The target was a bacterial aldoketomutase, and the binder a 65-residue minibinder. The site lay on a patch of the target formed by two helical stretches and the loops beside them.

Target sequence, which may be one domain of the protein: MASTVGQYCINVTNLERSEWFYTEIIGLKVQSRTQIPGVNEIVLAADVDGGRLQLAQWLERSDPIDHGTALWKIYMNVDDCQDVHDRAVVAGFTSTMAPERLDRWPVTVAFVLDPDGYSIELLQRHEGAVVVGAQ

Starting binder sequence: SELERTKRQVRRTRRLLREAKVAYKVYKASKKANPSVVEHMKEGVARLKRELKRLKAKRERLKAQ

Here is the predicted structure of the unmutated complex.
């Protein structure tokens, strides 16, 4: 068995708020909770096989997240891009790109910001989607 | 046309604002309301109000052309 990507961890400023976003808006489920000295963590996943997202709140850190240049976006595969996007907007999260059907691939894409400003791509694949450069 | 696109944006934004106001009131009143989420929803309602005003102004400018 070859190595696999396990999960990515992002730092958050308020774990309960971020958990709310990823469970109530995106639809992930909490897979586990962990407390280590100075850090509260949760792991989020869907019910089916797929990527895992870890959230970490460093309890003595109070500064806003410095996004820098390293992480561009986090992809979320969604069944209904319009619905998830509108739920996010209704709940007060910023839309940076309204749902748009792309010409190059049979997908609908939208972007919203999570509670700390991480860019979240909402990707809906339509029937007959071909994986060409986009996964 | 740009005018027809803007009219659709006004209708959609008005609908989302209506829903956001309800979501805010319901969540704020719930026993499990998280204060950070409540504040986030409040700010979201304010943003939708500003966007609707901007879109209505744009619509009127396009009608005058």
């Amino acid at each position: 068995m070859a190595s696999t990507v396990g999960q990515y961890c992002i730092n958050v400023t308020n774990l309960e708020r971020s958990e709310w976003f990823y469970t109530e808006i995106i639809g992930l489920k909490v897979q586990s909770r962990t407390q280590i000295p100075g850090v509260n963590e949760i792991v989020l996943a869907a019910d089916v096989d797929g990527g895992r997202l870890q959230l970490a709140q460093w309890l003595e850190r109070s500064d806003p997240i410095d996004h820098g240049t390293a992480l561009w976006k986090i992809y979320m595969n969604v069944d209904d891009c319009q619905d998830v996007h509108d739920r996010a907007v209704v709940a007060g999260f910023t839309s940076t790109m309204a749902p748009e059907r792309l010409d190059r691939w049979p997908v609908t894409v939208a972007f919203v910001l999570d509670p700390d400003g991480y860019s979240i791509e909402l990707l809906q694949r339509h029937e007959g989607a071909v994986v060409v450069g986009a996964q | 046309s740009e005018l027809e696109r803007t009219k659709r944006q006004v209708r959609r934004t008005r609908r989302l604002l209506r829903e956001a106001k309800v979501a805010y009131k319901v969540y704020k009143a719930s026993k499990k309301a998280n204060p950070s989420v409540v504040e986030h929803m409040k700010e979201g309602v304010a943003r939708l109000k500003r966007e609707l005003k901007r879109l209505k102004a744009k619509r009127e400018r396009l009608k005058a052309q």

On the target, one helical stretch supplied E16, R17 and W20, with N14 in a neighbouring loop. The other supplied Q82, H85, D86, V89, V90 and A91, and led into a loop bearing G92, F93 and T94. All structures and binding outcomes described here were computed rather than measured. Each variant was compared with the parent sequence, meaning the best design up to that point.

With R12Q+E19D, binding was expected to stay level with the parent sequence. Binder R12 had formed a salt bridge with target D86, whereas Q12 only grazed target Q82. Binder D19 rested against target V90 as E19 had, and binder L16 gained contact with target V89. The salt bridge may have been worth little, or its loss may have been offset. Neither mutation was kept.

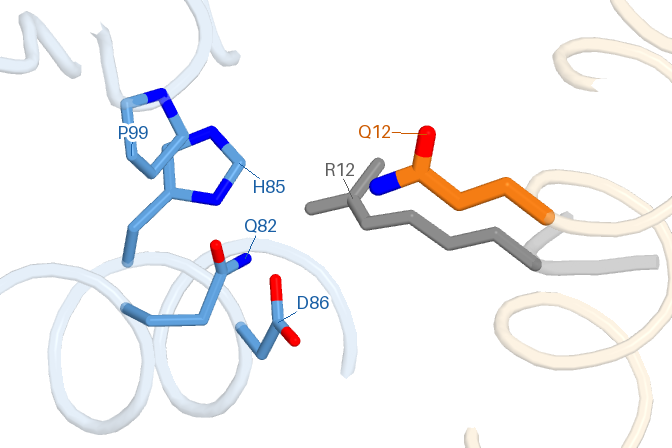
R12Q near target Q82, H85, D86 and P99, with the old side chain in gray, the new one in orange and target residues in blue. Each close-up shows one of several predicted models, with close polar atoms joined by dashes; some don't hold up in repeat predictions, and the text doesn't count them.

Modelling indicated that A20M+R47Y greatly weakened the interface. Binder A20 had sat against target V90, and binder R47 had hydrogen-bonded to the backbone of target G92, but the variant could not be placed reliably on the target. Methionine may have crowded a tight spot, or tyrosine may have lost the backbone bond. Their effects could not be separated, and both were dropped.

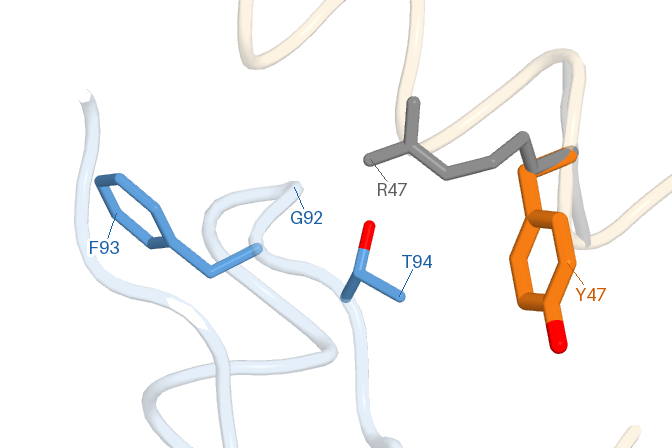
R47Y, laid onto the earlier design's pose, beside target G92, F93 and T94.

A20S retained the predicted affinity of the parent sequence. The binder's serine lay against target V90 as alanine had, and binder L16 picked up contact with target V89. Serine is only slightly larger than alanine, which probably let it fit the same space. The parent kept A20.

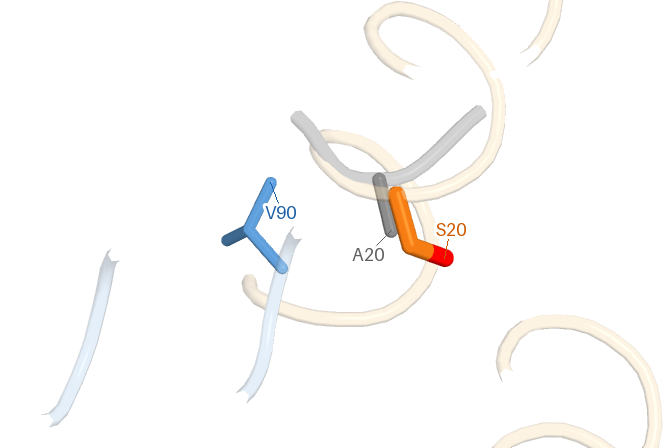
A20S beside target V90.

L48W was likely a wash. Binder L48 had leaned on target V89, and tryptophan kept that contact while adding a hydrogen bond to the same residue's backbone. Meanwhile, binder L16 lost contact with target D86, so gain and loss may have cancelled. The mutation was not carried forward.

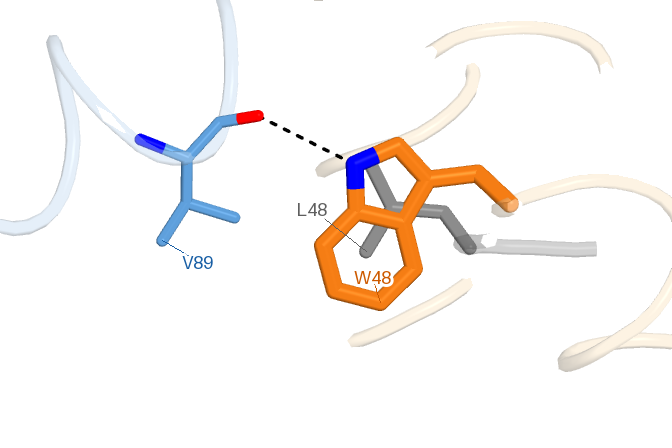
L48W beside target V89.

With R12Y, the binder was predicted to hold the target more tightly. In place of arginine's salt bridge to target D86, tyrosine packed against that residue and hydrogen-bonded to target Q82, H85 and D86. A rigid ring tipped with a hydroxyl plausibly suited this polar patch by offering packing and hydrogen bonding together. R12Y entered the parent sequence.

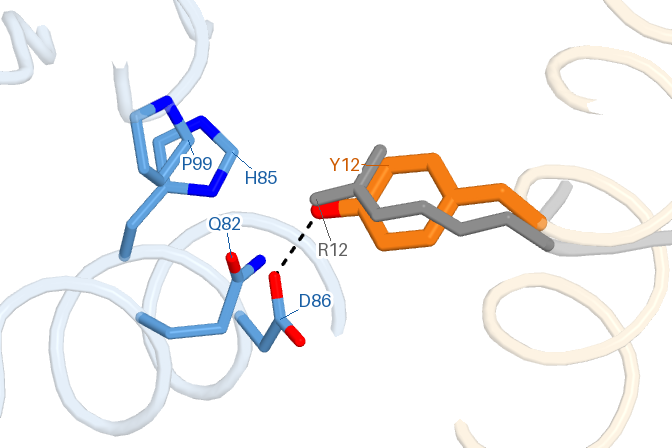
R12Y near target Q82, H85, D86 and P99.

For Y12W+Y27I, computed affinity showed a steep decline from the parent sequence. Binder Y12 had bonded to target Q82, H85 and D86, and binder Y27 had lain against target W20. No dependable binding arrangement emerged for the variant. Tryptophan lacks tyrosine's hydroxyl, and isoleucine lacks its ring and reach, so either change could have been responsible. Both tyrosines stayed.

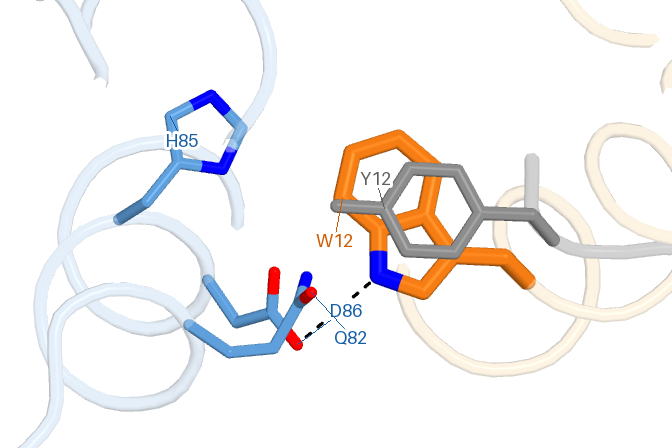
Y12W near target Q82, H85 and D86.

Once V37E+M41N was introduced, binding was expected to fall far below that of the parent sequence. Binder V37 and M41 had both covered target W20, with M41 also reaching target A91, and the variant had no convincing placement. Putting a charge and a polar amide against this largely nonpolar surface probably spoiled the packing, though neither could be blamed alone. The pair was discarded.

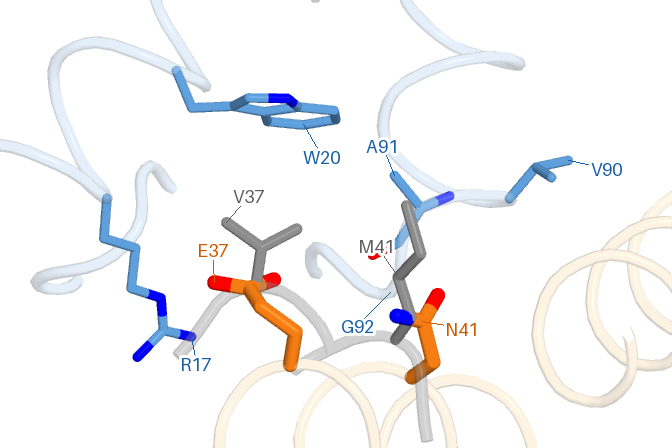
V37E+M41N near target R17, W20, V90, A91 and G92.

In the model, V37M strengthened the interface. Binder V37 had touched target W20, while methionine reached both W20 and F93 of the target. Its longer, flexible, nonpolar side chain seemed to span the two aromatic residues, apparently outweighing the loss of packing between binder S36 and target R17. V37M was carried forward.

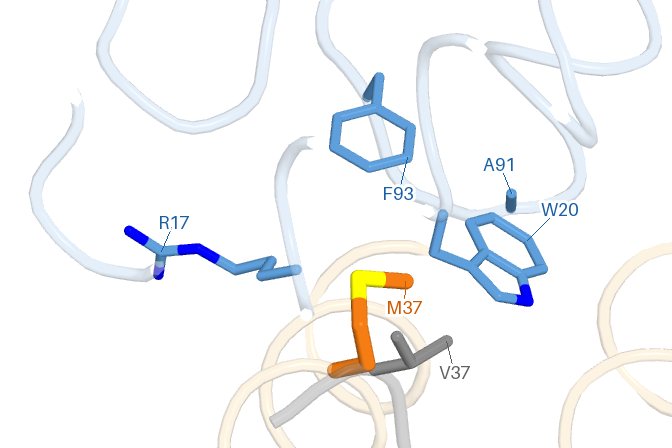
V37M near target R17, W20, A91 and F93.

H40T improved predicted affinity over the parent sequence. Binder H40 had nestled against target G92 and F93 and hydrogen-bonded to the G92 backbone. Threonine kept the packing but lost that bond, so the contacts did not explain the gain. A smaller side chain may simply have sat more easily against the target loop. T40 joined the parent sequence.

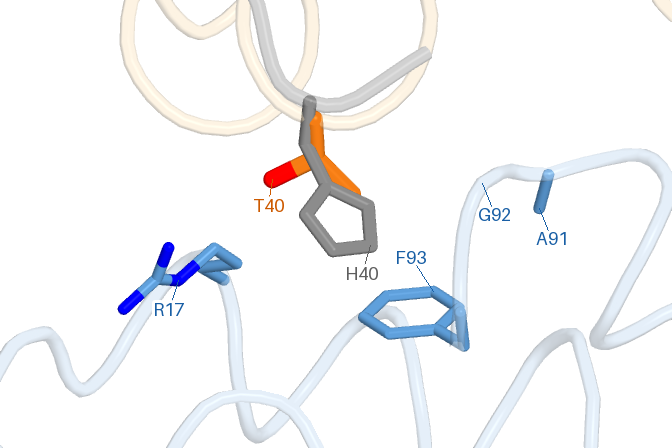
H40T near target R17, A91, G92 and F93.

N34I+S36A was likely an improvement. In the binder's loop, N34 had touched and hydrogen-bonded to target E16, whereas isoleucine gave up the bond and lay against both E16 and W20 of the target. On the binder's second helix, alanine replaced the hydrogen bond from S36 to target R17 with simple packing. Extra nonpolar cover for target W20 was a plausible cause, although this variant alone could not divide the credit. Both mutations were kept.

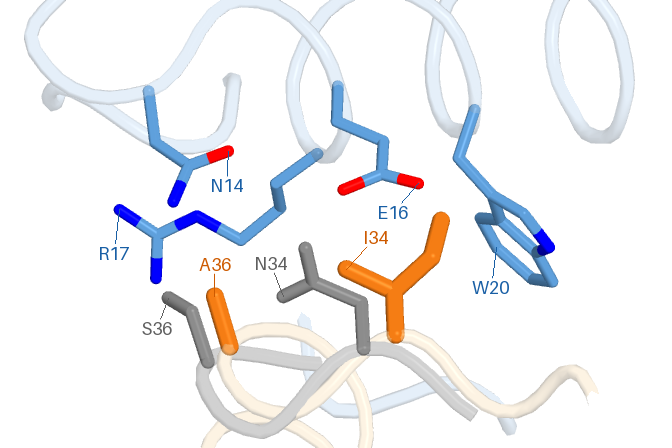
N34I+S36A near target N14, E16, R17 and W20.

With G44L, the binder was predicted to hold the target far more loosely. G44, on the binder's second helix, had only brushed target G92, and with leucine there no trustworthy complex was obtained. The absence of a side chain probably allowed the helix to approach the target loop closely, leaving no room for leucine. Glycine stayed.

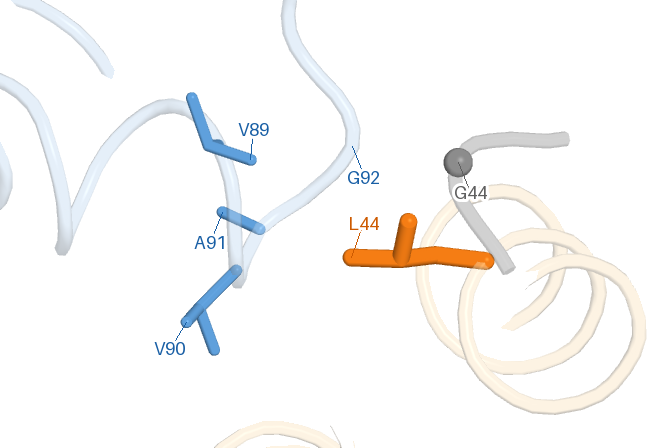
G44L near target V89, V90, A91 and G92.

For L48G, computed affinity showed no real departure from the parent sequence. Binder L48 had rested on target V89, while glycine made no lasting contact with the target. Binder R47 gained packing against target T94, which may have compensated. Since tryptophan had also made little difference, position 48 appeared to contribute little. The parent kept leucine.

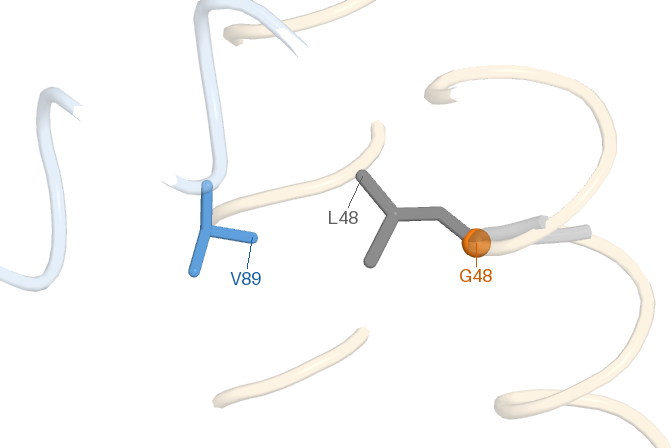
L48G beside target V89.

With E19D alone, binding was expected to remain about level with the parent sequence. On the binder's first helix, aspartate met target V90 just as glutamate had. That contact apparently did not depend on the length of the acidic side chain, in agreement with R12Q+E19D. The mutation was not adopted.

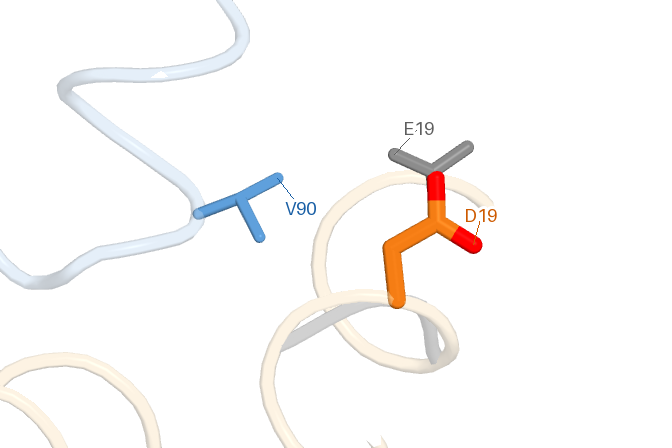
E19D beside target V90.

According to the model, A20E severely weakened the interface. Like alanine, the binder's glutamate contacted target V90, and it added a hydrogen bond to the backbone of target G92, while binder R47 gained one to target T94. These added contacts did not account for the result. One inference was that confining a larger, charged group beside nonpolar target V90 cost more than the bonds returned, which fit the tolerance of serine and the poor showing of the variant containing A20M. Alanine stayed.

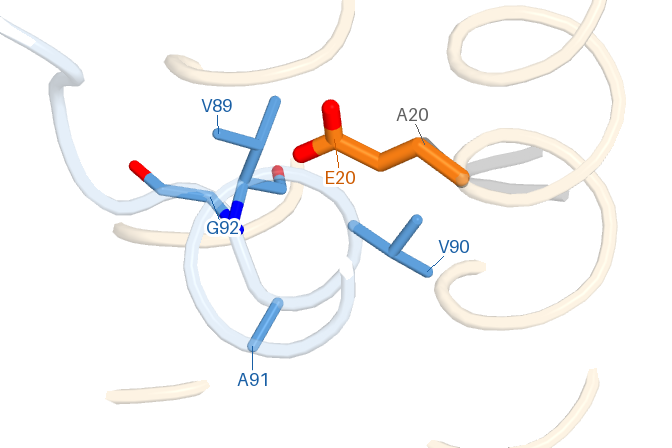
A20E near target V89, V90, A91 and G92.

M41R left predicted affinity about where the parent sequence had it. The binder's arginine lay against target W20 and A91 as methionine had, and binder R47 gained a hydrogen bond to target T94. Arginine's long aliphatic stem probably stood in for methionine, which the short asparagine in V37E+M41N may have been unable to do. The parent kept M41.

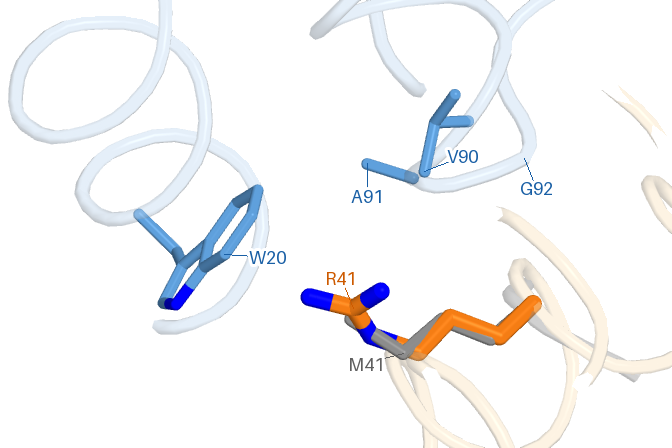
M41R near target W20, V90, A91 and G92.

A36S likely made little difference. Restoring the binder's serine preserved packing against target R17 and added a hydrogen bond to target N14, with no evident benefit. Because this undid half of N34I+S36A at no clear cost, it pointed to N34I as the main source of that pair's gain. A36 remained in place.

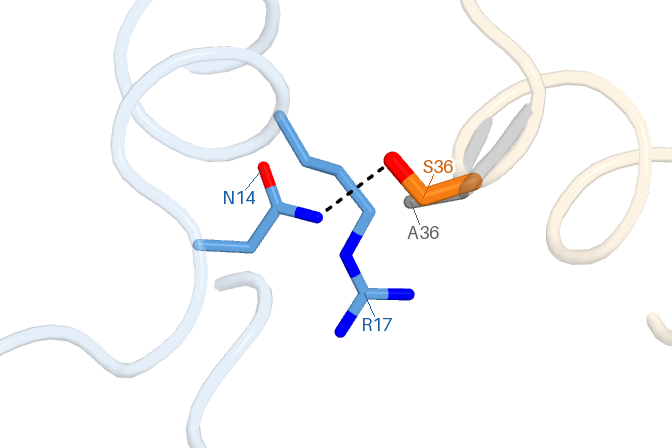
A36S near target N14 and R17.

The best design overall carried R12Y+N34I+S36A+V37M+H40T. It was predicted to bind far better than the starting design, and its interface was modelled with confidence.

Final binder sequence: SELERTKRQVRYTRRLLREAKVAYKVYKASKKAIPAMVETMKEGVARLKRELKRLKAKRERLKAQ

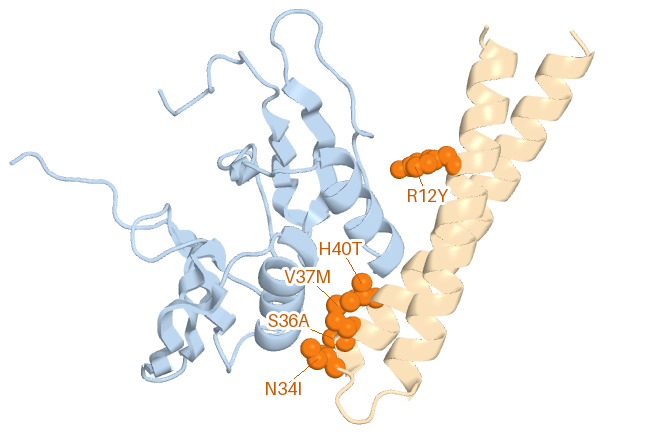
The whole final complex, with the target in pale blue, the binder in pale orange and the side chains that differ from the start as orange spheres.

Taken together, the predictions favored nonpolar cover for the target's aromatic residues. Isoleucine at binder position 34 and methionine at 37 both met target W20, and the methionine also reached target F93. A long side chain at binder position 41, either methionine or arginine, completed the packing over target W20 and A91. Threonine was preferred to histidine at binder position 40, where in the final complex it lay against target G92 and F93 and hydrogen-bonded to target R17. At the polar end of the site, the favored residue was tyrosine at binder position 12, bonded to target H85 and D86. The final model also showed a salt bridge from binder R15 to target D86 and a hydrogen bond from binder R47 to the backbone of target G92.

The predictions also favored small residues facing target V90 and G92, namely alanine or serine at binder position 20 and glycine at 44. Binder positions 19, 36 and 48 tolerated the alternatives tried. The clearest things to avoid on the binder were a large, charged side chain at 20 and bulk at 44. With less certainty, since the evidence came from paired mutations, the predictions also argued against placing acidic or short polar residues over target W20, and against giving up binder Y12, Y27 or R47.